# Reshaping a minibinder against subtilisin-like protease SBT3.11

The surface this binder covers on SBT3.11, a subtilisin-like protease from flowering plants, is a patch of strands bordered by loops. The strands display tyrosines and aliphatic side chains, while the loops offer polar groups and exposed backbone. The 91-residue minibinder meets it mainly through its second helix.

Target sequence: MSGQSTAVHIVYTERPHNEEPEAYHIRTLASVLGSQDAAREALVYSYKNAASGFSARLTSDQVAEIAKQPGVLQVVQSGNNKLHSGGGAARLH

Starting binder: SALRRLRRRYERFRRFMRRYADREEKLREYLRDVEAVYLLIRSEAIASGRPDPDAVHEAFRRALLRVLDQARRYFPNEGAFEAAVRFVRSQ

Nothing here is measured in a lab: every structure and every effect on binding is a computer prediction. Each mutant is built from the current lead, the best binder so far, and compared with it.

## V37I

Problem: Binder Val37, on helix 2, only grazes target Ala51. Does V37I leave predicted binding better or worse?

Solution: Far better, and this becomes the current lead. Ile37 still just brushes Ala51, while the binder shifts and its Asp33 loses hydrogen bonds to the backbone of target Asn49 and Ala51. These contacts do not explain the gain.

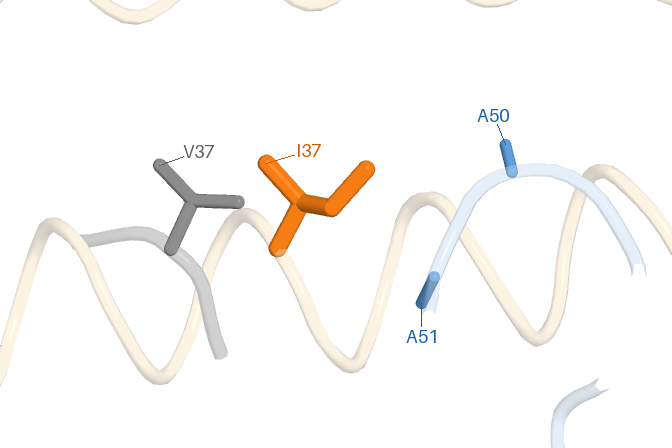
V37I beside target Ala50 and Ala51, with the old side chain gray, the new one orange and target residues blue. Throughout, dashed lines are the polar contacts of just the one model drawn; some don't hold up in repeat predictions, and the text doesn't count them.

## E35W

Problem: Binder Glu35, on helix 2, lightly touches target Lys82. Is predicted binding weaker or stronger with E35W?

Solution: Neither, so the current lead stays. The binder shifts and Trp35 rests against target Leu92, apparently for no net benefit.

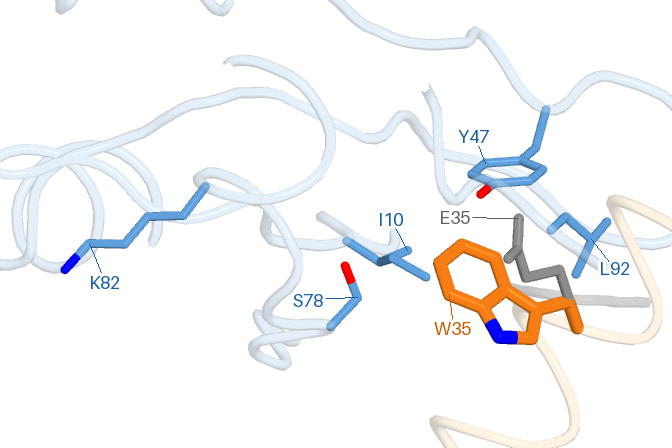
E35W with target Ile10, Tyr47, Ser78, Lys82 and Leu92.

## A36M/Q70A

Problem: Binder Ala36 sits against target Ile10 and Tyr47, its backbone hydrogen-bonded to Tyr12. Binder Gln70, on helix 3, meets target Ala50. How is A36M/Q70A expected to bind?

Solution: Much more weakly. Met36 contacts target Ile10, Tyr12, Tyr47, Ser52 and Gly53, but the binder moves and loses its backbone hydrogen bonds to Tyr12. Ala70 makes no lasting contact. Methionine may crowd a tight spot, though either replacement could be responsible.

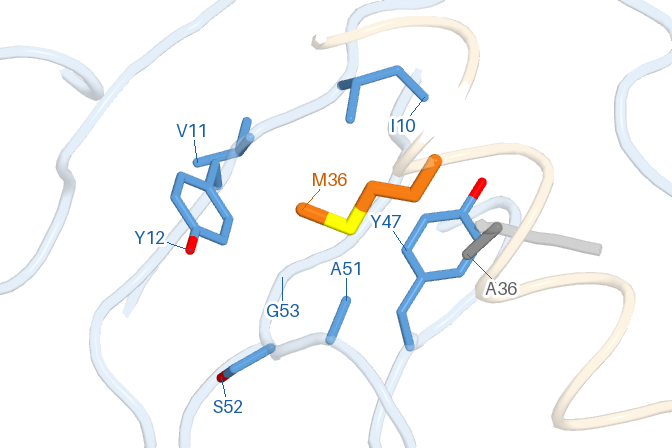
A36M among target Ile10, Tyr12, Tyr47, Ser52 and Gly53.

## S43L

Problem: Binder Ser43, on helix 2, lies against target Val76. Is S43L bad news for binding?

Solution: Yes, predicted binding suffers badly. The mutant cannot be placed reliably on the target, perhaps because leucine needs more room than this site offers.

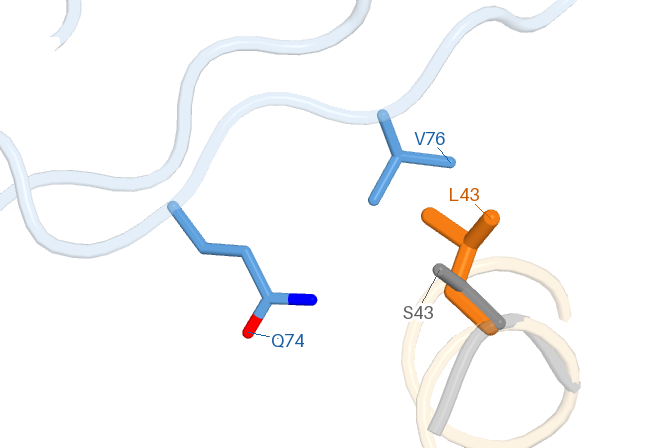
S43L laid onto the current lead's pose, near target Gln74 and Val76.

## V67D

Problem: Binder Val67, on helix 3, skims target Ala50. Does V67D make a better binder?

Solution: No, it is predicted to be far worse, with no dependable bound arrangement. A charge in a likely nonpolar setting may disturb the interface or the binder's own fold.

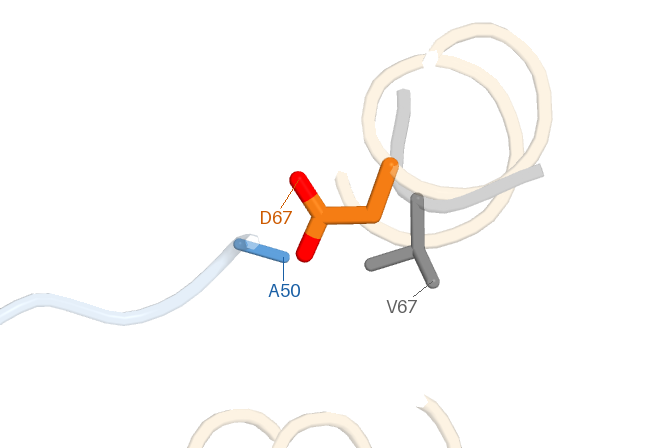
V67D laid onto the current lead's pose, near target Ala50.

## Q70I

Problem: Binder Gln70 leans on target Ala50. Is modelled binding better or worse after Q70I?

Solution: Worse. Ile70 keeps that contact while the binder shifts, so the cause is unclear.

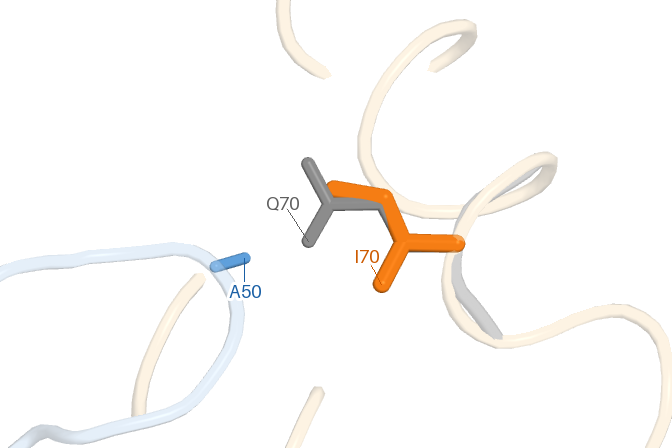
Q70I near target Ala50, with the old binder laid onto the new pose.

## E35Y

Problem: Binder Glu35 has only its glancing contact with target Lys82. Weaker or stronger with E35Y?

Solution: Stronger in the prediction, and E35Y joins V37I in the current lead. Tyr35 nestles against target Leu83. As the binder resettles, its Asp33 meets target Tyr47 and regains hydrogen bonds to the Asn49 and Ala51 backbone. Since tryptophan brings no gain, tyrosine's particular fit probably matters more than aromatic bulk.

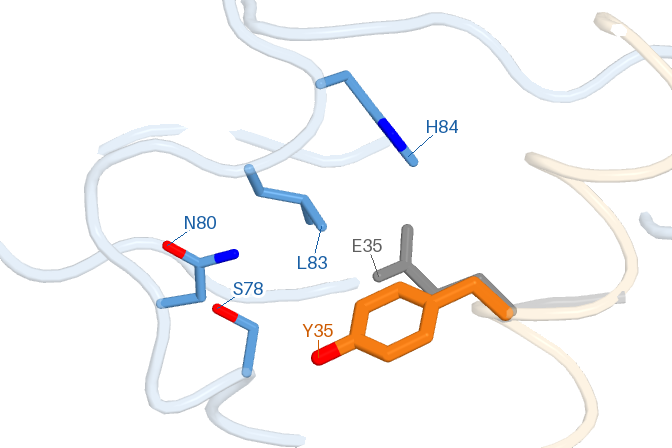
E35Y with target Ser78, Asn80, Leu83 and His84, the old binder laid onto the new pose.

## R32I

Problem: Binder Arg32, on helix 2, lies along target Tyr45 and His84. How does R32I compare with the current lead?

Solution: It is predicted to bind more weakly. Ile32 keeps Tyr45 but trades His84 for target Tyr47, suggesting that a short, branched side chain cannot span strand and loop.

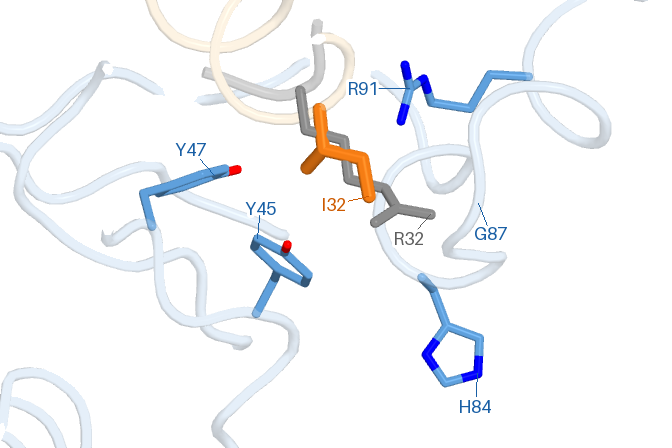
R32I with target Tyr45, Tyr47 and His84.

## K26N

Problem: Binder Lys26, on helix 2, hydrogen-bonds to target Asn49. Does K26N spell trouble?

Solution: Yes, computed binding drops sharply. Asn26 has no stable target contact, and binder Glu29 also loses its hydrogen bond to Asn49. Asparagine is probably too short to sustain this polar network.

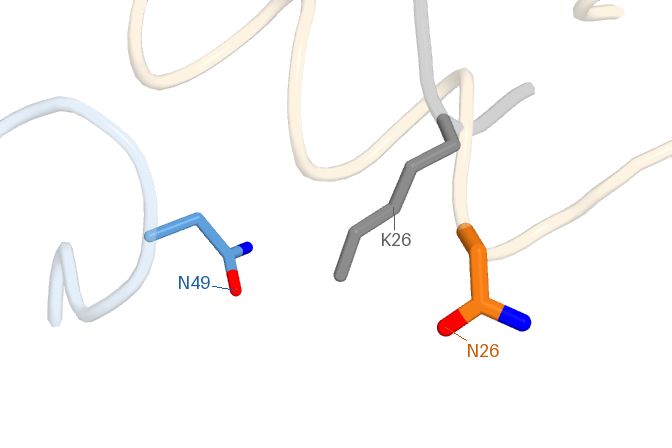
K26N near target Asn49.

## D33N

Problem: Binder Asp33 sits against target Tyr47 and the Asn49, Ala50 and Ala51 loop, hydrogen-bonding to that loop's backbone. Does D33N improve the binder?

Solution: No, predicted binding is far worse, and no trustworthy placement emerges. Asparagine is similar in size but removes the charge and swaps an acceptor for a donor, probably a poor match for backbone NH groups.

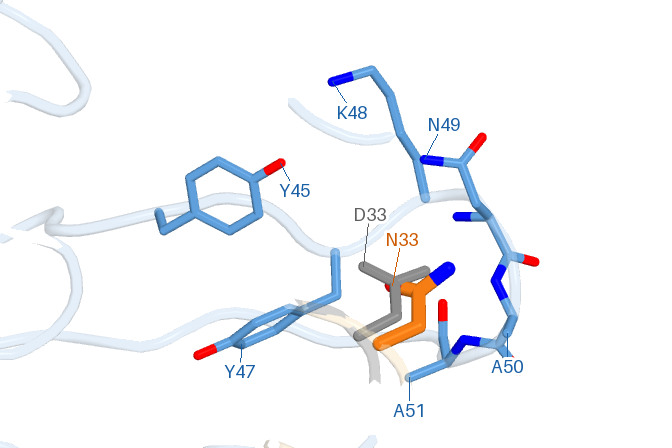
D33N laid onto the current lead's pose, beside target Tyr47 through Ala51.

## K26P

Problem: Binder Lys26 reaches target Asn49 with a hydrogen bond. Does K26P leave binding better or worse?

Solution: Far worse, by prediction. Like asparagine, proline here makes no persistent target contact, and it may also strain the helix.

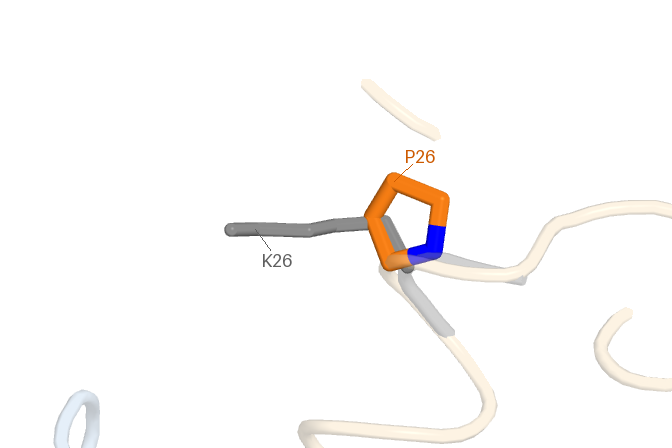
K26P with the old binder laid onto the new pose and no target residue close enough to draw.

## E25Q/Y30F

Problem: On helix 2, binder Glu25 has no regular target partner, while binder Tyr30 covers target Asn49 and Ala50. Is E25Q/Y30F weaker or stronger?

Solution: Much weaker, as modelled. Gln25 remains unengaged, Phe30 keeps only Asn49, and binder Glu29 loses its hydrogen bond to that residue. The missing hydroxyl may matter, but neither replacement is tested alone.

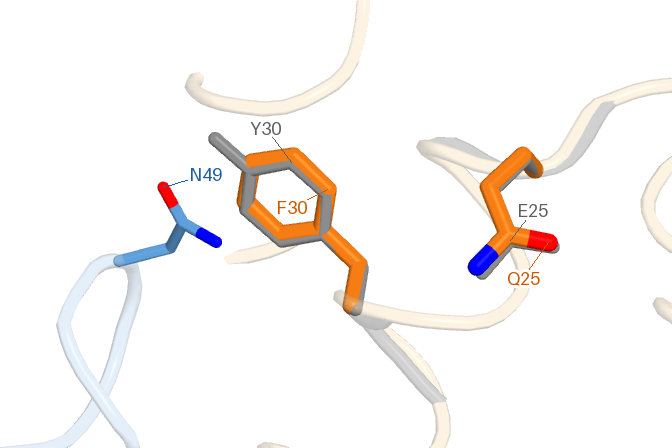
E25Q/Y30F with target Asn49, the old binder laid onto the new pose.

## Y30F/D33E

Problem: Binder Tyr30 and Asp33 both touch target Asn49 and Ala50, with Asp33 bonding to the loop's backbone. How does Y30F/D33E fare?

Solution: It is expected to bind far more weakly. Phe30 retains its contacts, and Glu33 keeps the backbone bonds while adding others to target Lys48's backbone and to Asn49. However, binder Glu33 and Ile37 no longer fit snugly against target Ala50. The longer acid may loosen packing, though its effect cannot be separated from Y30F's.

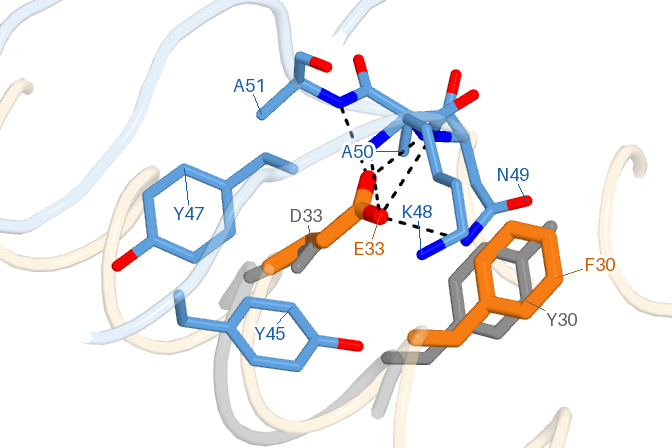
Y30F/D33E beside target Tyr45 and Tyr47 through Ala51.

## R32K/L39E

Problem: Binder Arg32 contacts target Tyr45 and His84, and binder Leu39, further along helix 2, contacts target Ile10 and Ser78. Is R32K/L39E bad news?

Solution: No, good news: predicted binding rises, and both replacements enter the current lead. Lys32 keeps arginine's partners and adds target Gly88. Glu39 stays against Ile10 and hydrogen-bonds to the backbone of target Gly79. Binder Tyr35 gains a hydrogen bond to target Ser78, while binder Ala36 loses touch with Ile10. The new polar links may help, but neither replacement can claim the credit alone.

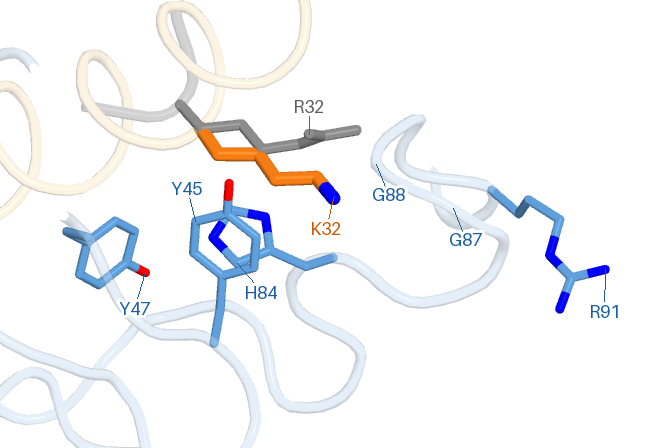
R32K with target Tyr45, Tyr47, His84 and Gly88.

## K32Y

Problem: Binder Lys32 now rests on target Tyr45, His84 and Gly88. Does K32Y make a better binder?

Solution: No, predicted binding is about equal, so lysine stays. Tyr32 still spans Tyr45 and His84, suggesting that reach matters more here than positive charge.

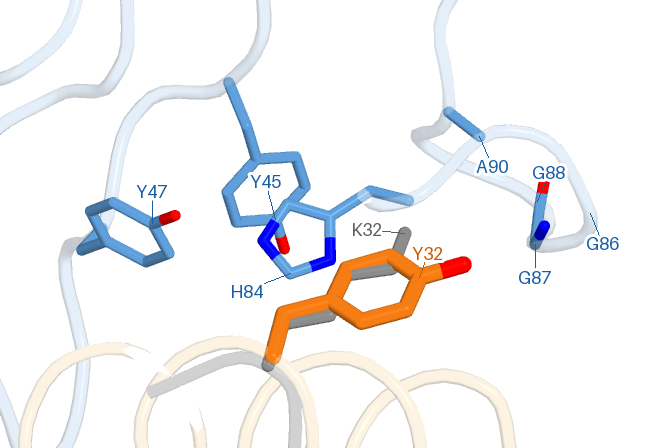
K32Y with target Tyr45, Tyr47, His84 and Gly88.

## D33M

Problem: Binder Asp33 holds the target backbone from Asn49 to Ala51. Better or worse with D33M?

Solution: Predicted binding is far worse, with no convincing position on the target. Methionine presumably cannot replace the carboxylate's hydrogen bonds.

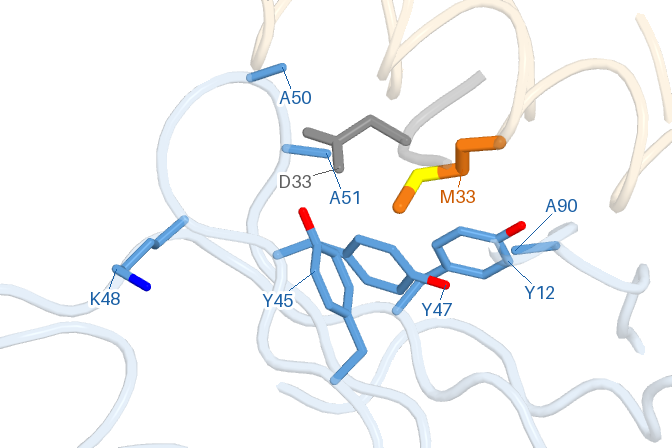
D33M with target Tyr45, Tyr47, Lys48, Ala50 and Ala51.

## The design carrying R32K/E35Y/V37I/L39E

The best design in the series carries R32K/E35Y/V37I/L39E and is predicted to bind far better than the start, with a confidently modelled interface.

Final binder: SALRRLRRRYERFRRFMRRYADREEKLREYLKDVYAIYELIRSEAIASGRPDPDAVHEAFRRALLRVLDQARRYFPNEGAFEAAVRFVRSQ

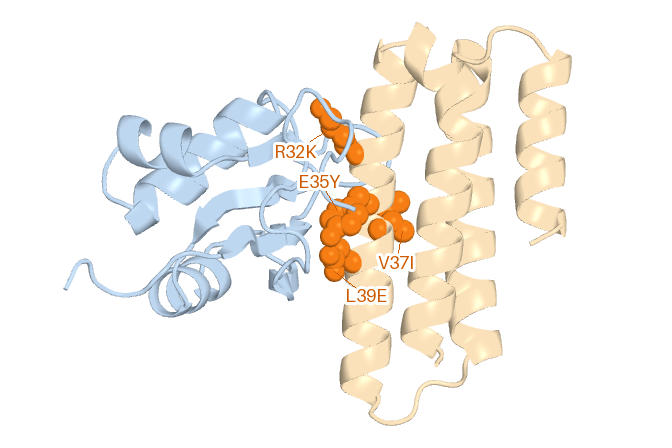
The final complex, with the target pale blue, the binder pale orange and side chains that differ from the start as orange spheres.

## What this target wants

The predictions favor a helix anchored to the target's Asn49 to Ala51 loop. Binder Asp33 bonds to its backbone, binder Lys26 and Glu29 offer long polar side chains, and binder Tyr30 and Ile37 add packing.

Across the strands, the favored designs keep binder Ala36 and Ser43 small, with the backbone of binder Ala36 and Leu40 bonding to target Tyr12. Binder position 35 does best with tyrosine, and position 32 with enough reach for target Tyr45 and His84. Binder Glu39 is favored in combination with Lys32.

The predictions argue against replacing binder Asp33, even conservatively, shortening Lys26, or putting leucine at 43, aspartate at 67 or isoleucine at 70. A36M and Y30F also warrant caution, though each appears only alongside another replacement.